# Nanobody design against a Caudoviricetes helix-turn-helix protein

The target is a helix-turn-helix DNA binding domain protein from Caudoviricetes.

Target sequence: MKDTAPARARTTRTTELTTTRSLTLGDLGAFVRECEGEGWTPDASVTFHQQHGDRPGELSTYSLRVSETR

Starting nanobody, numbered sequentially along the chain: QVQLVESGGGSVQAGGSLRLSCAASGNTYILERMGWFRQGPGKEREGVASIIIGDGSTYYTDSVKGRFTISQDNAKNTIYLQMNSLKPEDTAMYFCAGKLKFTLRTNGKIRDGYWGRGTQVTVSS

Predicted complex (target, then binder):
Amino acid sequence: MKDTAPARARTTRTTELTTTRSLTLGDLGAFVRECEGEGWTPDASVTFHQQHGDRPGELSTYSLRVSETR
Amino acid sequence: QVQLVESGGGSVQAGGSLRLSCAASGNTYILERMGWFRQGPGKEREGVASIIIGDGSTYYTDSVKGRFTISQDNAKNTIYLQMNSLKPEDTAMYFCAGKLKFTLRTNGKIRDGYWGRGTQVTVSS
Repeated sequence: MKDTAPARARTTRTTELTTTRSLTLGDLGAFVRECEGEGWTPDASVTFHQQHGDRPGELSTYSLRVSETR
Repeated sequence: QVQLVESGGGSVQAGGSLRLSCAASGNTYILERMGWFRQGPGKEREGVASIIIGDGSTYYTDSVKGRFTISQDNAKNTIYLQMNSLKPEDTAMYFCAGKLKFTLRTNGKIRDGYWGRGTQVTVSS
């Protein structure tokens, strides 16, 4: 009889900060503190993303994210 | 992770004064604005007053202007609501609330802000 346990579903855990203001060192520190409170370790990879605003009045968006896939 | 703790509620006669405090602890740098909401018997929760932590700008709902003053002590991460000339219609549970500087998502779920447990204010005729 084959093993009937389902294949492990891929899950992605994320914590993400998004803002339309330029990030400051204080913002980075606050993000790290939130991540630590959620159980992220210092080895967690952080990605940065900037989405440019192309239309009149549209602001750029800045994001910091930690993620892992299990 | 921010905790908000209110104090200073109680009972007073109409025309009296009370001072509410809300102390923030934990990752308080994340807060952009703090303020007070209230919910009276049989009423919806309404905003009362707020202050922007960075520049001290204040907002008041019309029914409390001239009677209530919001202030901050940034060294203590605390805001205050001085309530003067209290009226029976000011009777409510008063909640401290904090709004984040940015949008924070955990697994796609937005963190709206932080709320205290509330403190009761009762104004008798």

All structures and effects described here are computed rather than measured, and real binding may differ.

## The CDR1 and CDR3 loops

What does Y29I+K101E do, given that the binder's Y29 in CDR1 hydrogen-bonds to target T24 and rests on G26 and D27, while its K101 in CDR3 makes a backbone hydrogen bond to target R21? Predicted affinity decreases sharply. The variant cannot be placed reliably on the target, and neither mutation can be blamed individually.

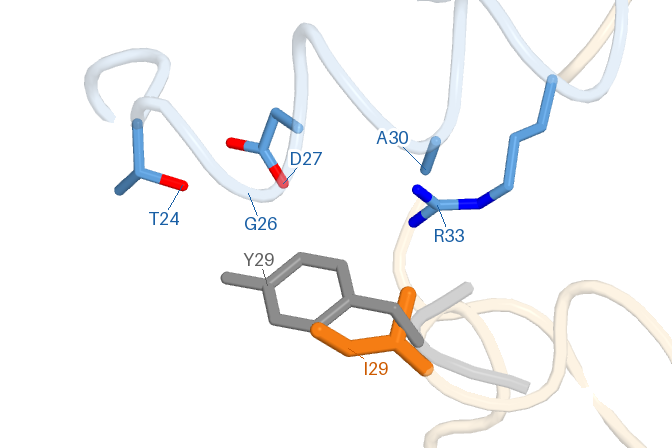
Y29I near target T24, G26 and D27, with the old side chain in gray, the new one in orange and target residues in blue. In every panel, a dashed line is a polar contact in that particular model; a bond that most other predictions lack is treated as absent in the text.

The binder's F102 lays its ring against target L17, T19 and D27, so how does the small, polar replacement F102S fare? It scores below the parent sequence, which is still the starting design. Serine reaches only L17, and the binder's R111 loses its salt bridge to target E38. The ring probably fills space between the target's strand and helix that serine cannot.

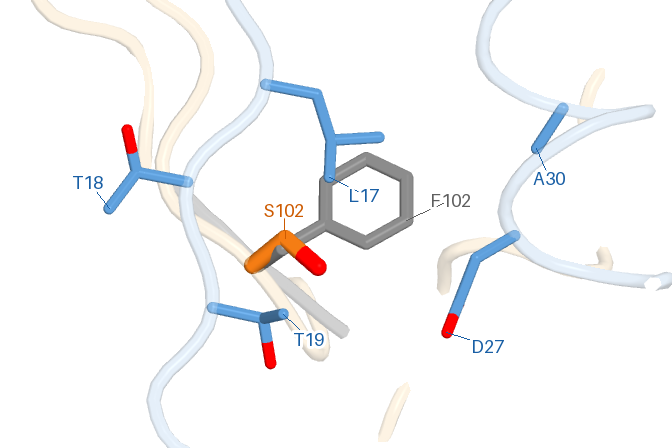
F102S with target L17, T19 and D27.

What about I30L+N107L, where binder I30 touches target E34, and binder N107 leans on target R13 and hydrogen-bonds to the backbone of T14? This variant falls far below the parent. L30 shifts to target A30, while L107 only grazes R13 and T14. Losing the bonds to T14 may loosen this end of CDR3, although the two mutations are not separated here.

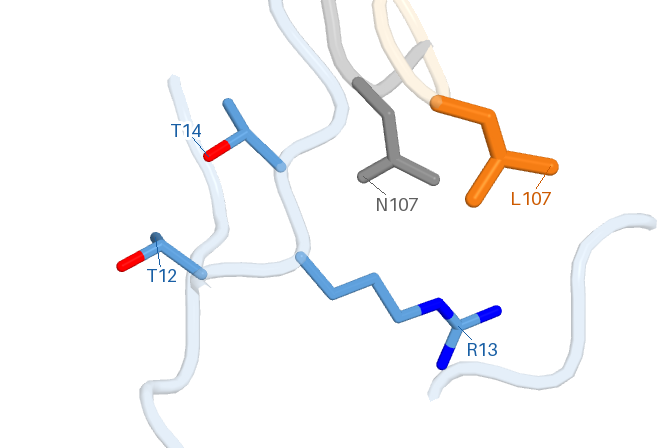
N107L with target T12, R13 and T14.

## Target L17 and the neighbouring helix

How does K101R+L104I compare, altering both the binder lysine bonded to target R21 and the binder leucine that nestles against target L17, F31 and E34? Predicted affinity is essentially unchanged, and the parent stays. R101 forms a salt bridge with target D27 but lies near the equally positive R21. I104 keeps only E34, while binder F102 picks up target F31. Gains and losses may cancel.

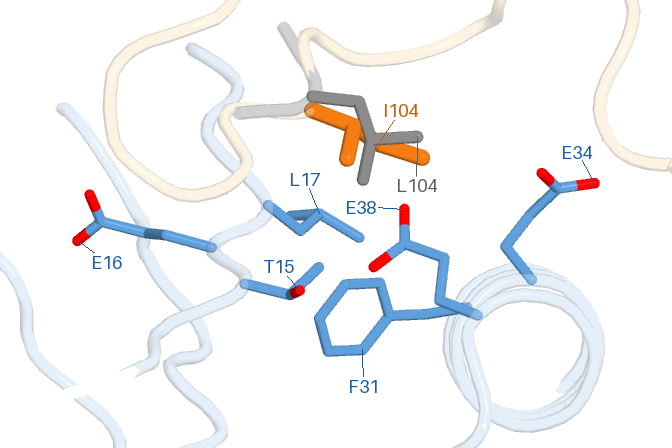
L104I with target L17, F31 and E34.

Binder F102 and L104 both press on target L17, so what follows when F102L+L104V makes each smaller but keeps it hydrophobic? A large decrease in predicted affinity follows. No dependable arrangement of the complex emerges, which suggests that this pair needs suitable size and shape as well as hydrophobicity.

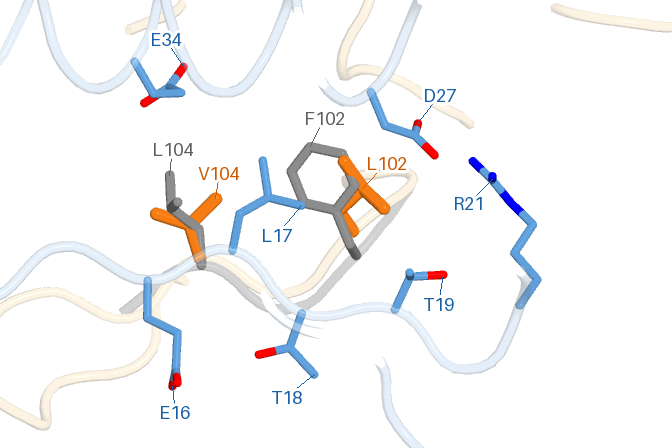
F102L+L104V with target L17, T19, D27 and E34.

What is the effect of N27S, at a CDR1 asparagine that lies against target A30 and R33 and hydrogen-bonds to R33, E34 and the backbone of A30? The variant scores far below the parent. S27 merely brushes R33, and binder Y29 loses its bond to target T24. Asparagine's amide can both donate and accept hydrogen bonds, and serine probably lacks the reach and geometry to replace it.

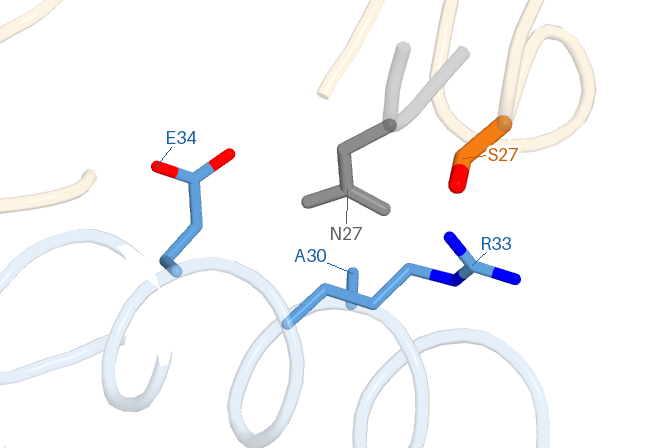
N27S with target A30, R33 and E34.

Back at the two binder side chains covering target L17, how does F102P+L104N turn out? Predicted affinity decreases steeply, and the binding position becomes uncertain. Proline restricts the backbone and asparagine brings a polar group to a hydrophobic contact, so either could be responsible.

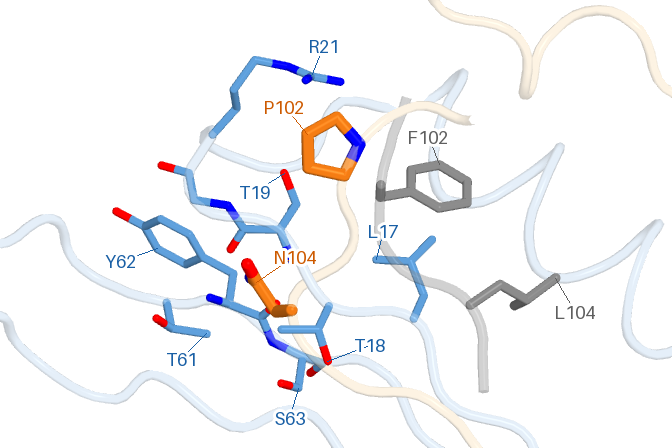
F102P+L104N laid onto the earlier design's pose, with target L17, T18 and T19 among the residues drawn.

## Along the target's helix and strand

What happens with Y29T+R105S, which replaces the binder tyrosine on target T24, G26 and D27 and the binder arginine whose backbone pairs with target E16? It scores about level with the parent and is not carried forward. T29 finds a hydrogen bond to target R33, and S105 keeps the pairing with E16. That main-chain bond apparently does not require arginine.

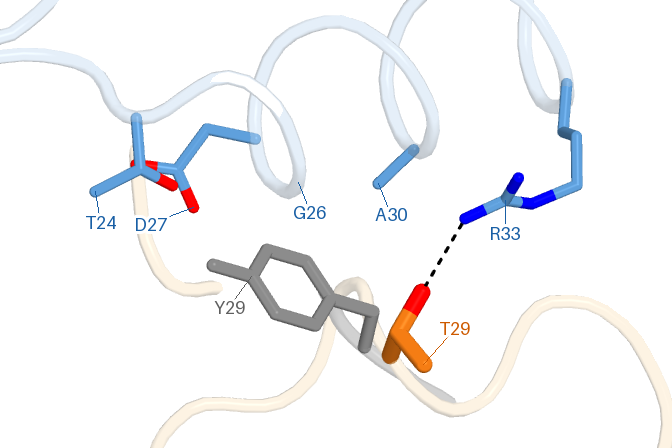
Y29T with target T24, G26, D27 and R33.

F102Y adds a hydroxyl to the binder ring lying on target L17, T19 and D27, so which way does the prediction move? Predicted affinity increases, and this variant becomes the parent sequence. Y102 retains those contacts and adds a hydrogen bond to D27, although binder I30 and L104 ease away from target E34 and F31, respectively. Tyrosine seems to suit a mixed surface, offering a ring to the leucine and a hydrogen-bond donor to the aspartate.

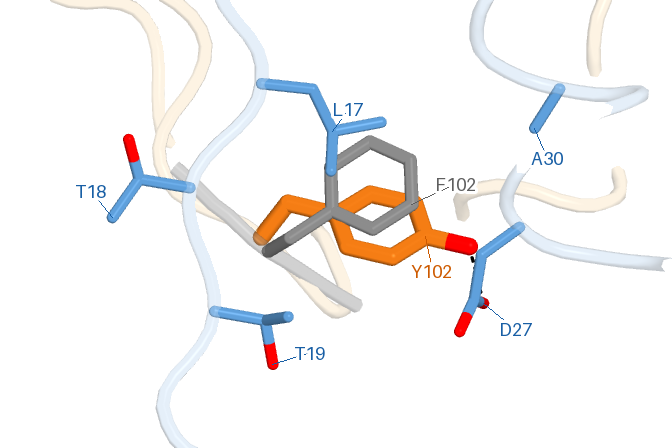
F102Y with target L17, T19 and D27.

How does N107Y do in this new parent, where the binder's asparagine hydrogen-bonds to the backbone of target T14 through both its main chain and its side chain? It comes in below the parent. Y107 keeps the main-chain pairing and both touches and hydrogen-bonds to target R13, but the side-chain bond to T14 disappears. Since leucine also lost that bond, the small amide likely helps secure the loop to the strand.

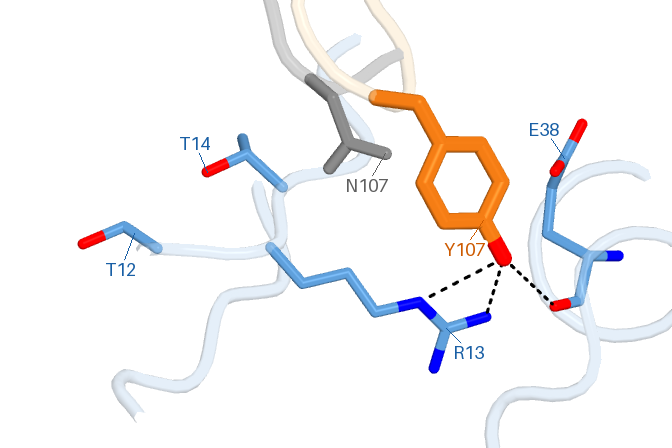
N107Y with target R13 and T14.

What comes of I30S+Y102F, when binder I30 only skims target A30 and E34, and binder Y102 sits on target L17, T19 and D27 with its hydroxyl bonded to D27? Predicted affinity decreases. S30 hardly meets the target, and F102 rests on L17 and A30 without the bond to D27. This agrees with the earlier benefit of the hydroxyl, though serine may contribute to the loss.

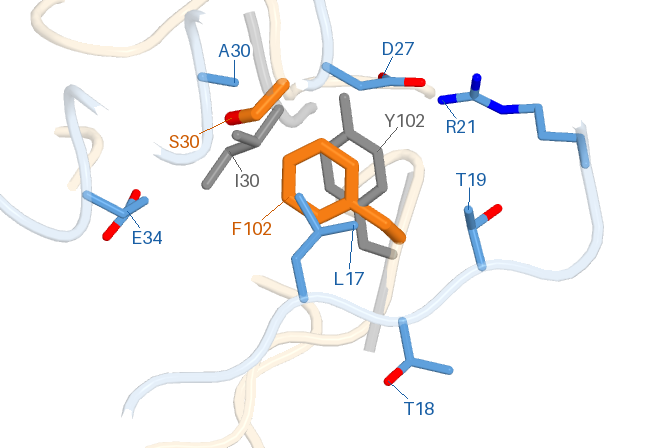
I30S+Y102F with target L17, D27, A30 and E34.

## Target D27 to E34

With binder N27 bonded to target A30, R33 and E34, and binder Y29 now resting on target G26 and A30, where does N27T+Y29S land? It lands far below the parent, with no trustworthy placement on the target. Losing the amide at 27 is a plausible cause, given N27S, but the change at 29 may also matter.

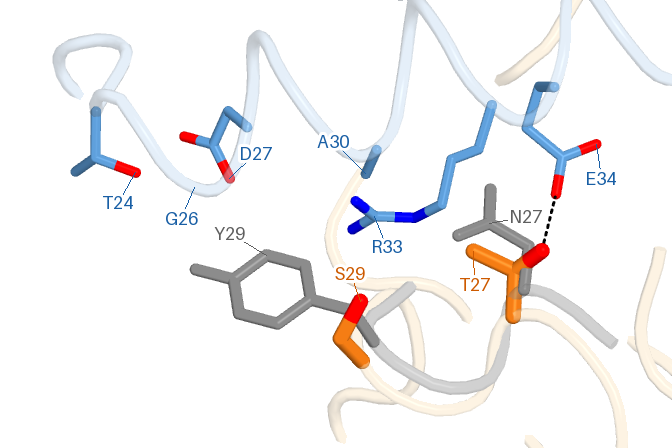
N27T+Y29S with target G26, A30, R33 and E34.

What does Y102T do, keeping a hydroxyl but removing the binder ring that spans target L17, T19 and D27? It brings a large decrease in predicted affinity. Like serine, threonine contacts only L17. A hydroxyl here seems useful when a ring carries it out to D27 and fills the space between.

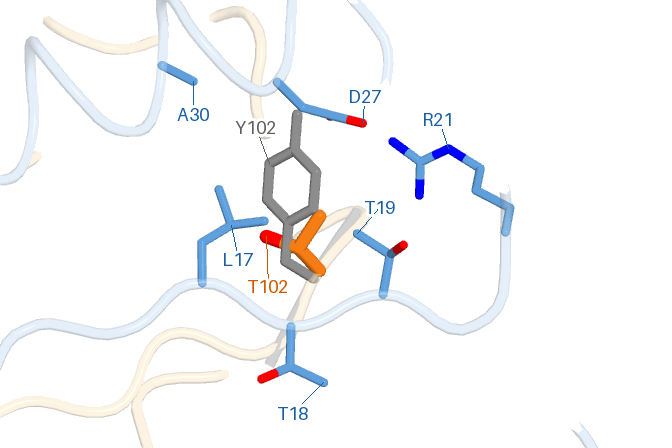
Y102T with target L17, T19 and D27.

N27Q lengthens by one carbon the binder amide that bonds to target A30, R33 and E34, so how does it compare? The variant scores well below the parent, a large drop, and the complex has no reliable predicted arrangement. With serine too short and glutamine apparently too long, the position probably needs an amide at just asparagine's distance from the backbone.

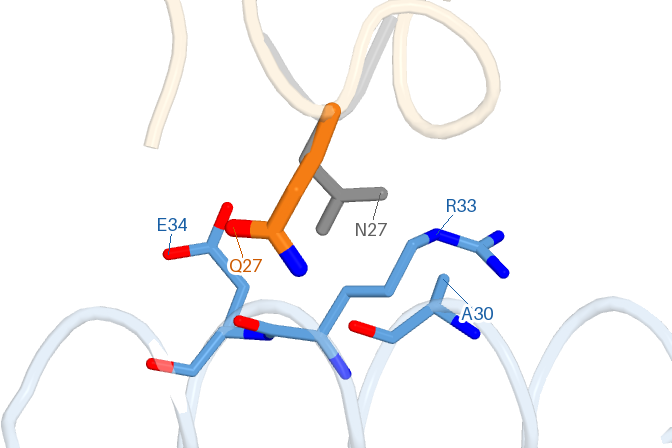
N27Q laid onto the earlier design's pose, with target A30, R33 and E34.

## Around target A30, E34 and E38

What results from I30L+T106Y, given that binder I30 lightly touches target A30 and E34, while binder T106 contacts and hydrogen-bonds to target E38? Predicted affinity increases, and both mutations pass into the parent sequence. L30 remains peripheral, whereas Y106 spreads over target T15, E34 and E38 and hydrogen-bonds to E34. Binder Q1 also gains a bond to E38. The contacts point to the tyrosine bridging strand and helix, but it is not tested alone.

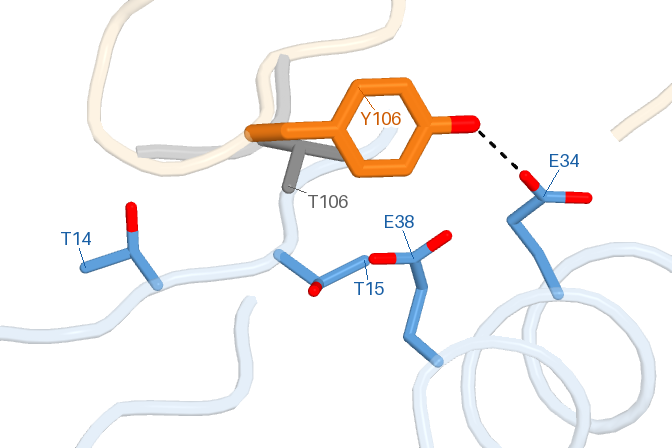
T106Y with target T15, E34 and E38.

How about Y29Q+L30K, which puts polar side chains where binder Y29 covers target G26 and A30 and binder L30 skims target A30 and E34? This variant scores far below the parent. K30 forms a salt bridge with E34, but Q29 holds no lasting contact. Binder Q1 loses its bond to E34, Y106 stops packing against it, and binder N27 loses its bond to target R33. The lysine may disturb an already busy glutamate, or the loss at 29 may dominate.

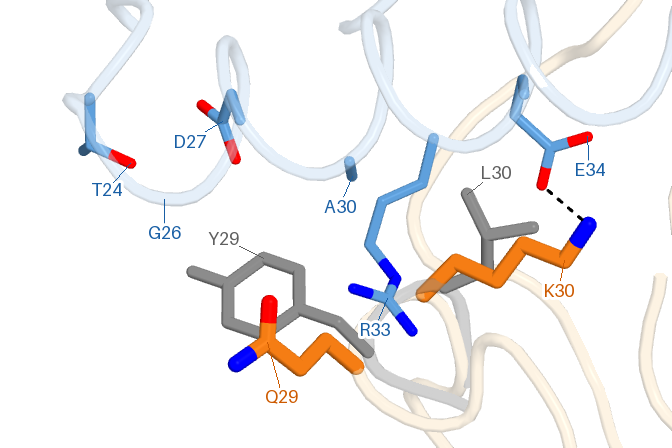
Y29Q+L30K with target G26, A30 and E34.

And what of Y29L+L104M, replacing the binder tyrosine on target G26 and A30 and the binder leucine on target L17 and E34? It scores above the parent, and both mutations are kept. L29 settles against target A30 and R33, while M104 touches only L17. Binder N27 gives up its hydrogen bond to R33 but packs against R33 and E34, and binder Y102 reaches A30. A closer fit along the helix may explain the gain, though neither mutation can claim it alone.

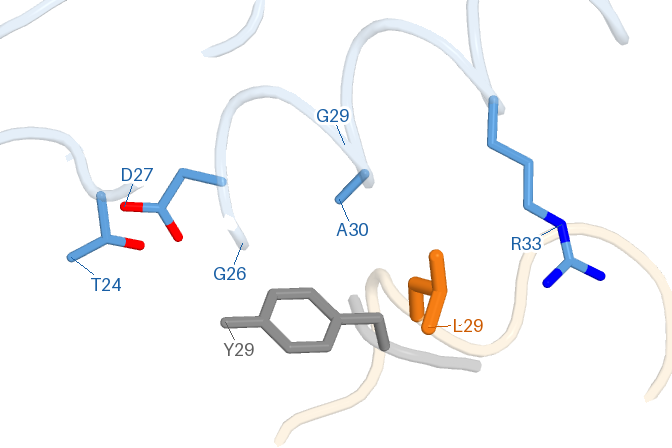
Y29L with target G26, A30 and R33.

## What the target wants from a binder

The best design carries Y29L+I30L+F102Y+L104M+T106Y. It scores far above the starting nanobody and has a confidently predicted interface.

Final sequence: QVQLVESGGGSVQAGGSLRLSCAASGNTLLLERMGWFRQGPGKEREGVASIIIGDGSTYYTDSVKGRFTISQDNAKNTIYLQMNSLKPEDTAMYFCAGKLKYTMRYNGKIRDGYWGRGTQVTVSS

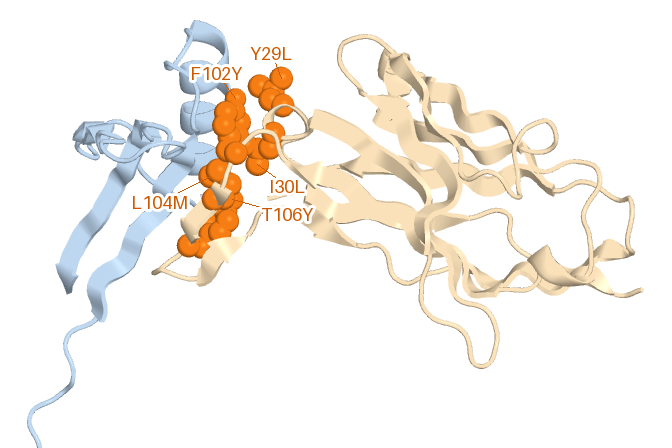
The whole final complex, with the target in pale blue, the binder in pale orange and side chains that differ from the start as orange spheres.

The predictions favor a binder that grips both the target's strand and its helix. Binder T103, R105 and N107 pair their backbones with target T18, E16 and T14, and asparagine at 107 adds a side-chain bond to T14. In CDR1, asparagine at 27 is preferred for bonding to target E34 and the backbone of A30.

Between strand and helix, the predictions favor tyrosine at binder position 102, covering target L17 and bonding to D27, with a sizeable hydrophobic residue such as methionine or leucine at 104. Tyrosine at 106, beside target T15, E34 and E38, and leucines at 29 and 30, along the helix, also belong to the best design, although each arrives with another mutation.

The predictions argue against small residues at binder position 102, shrinking 102 and 104 together, and replacing the asparagine at 27 or 107. A new salt bridge is not enough on its own either: neither R101 nor K30 appears in a variant that scores above its parent.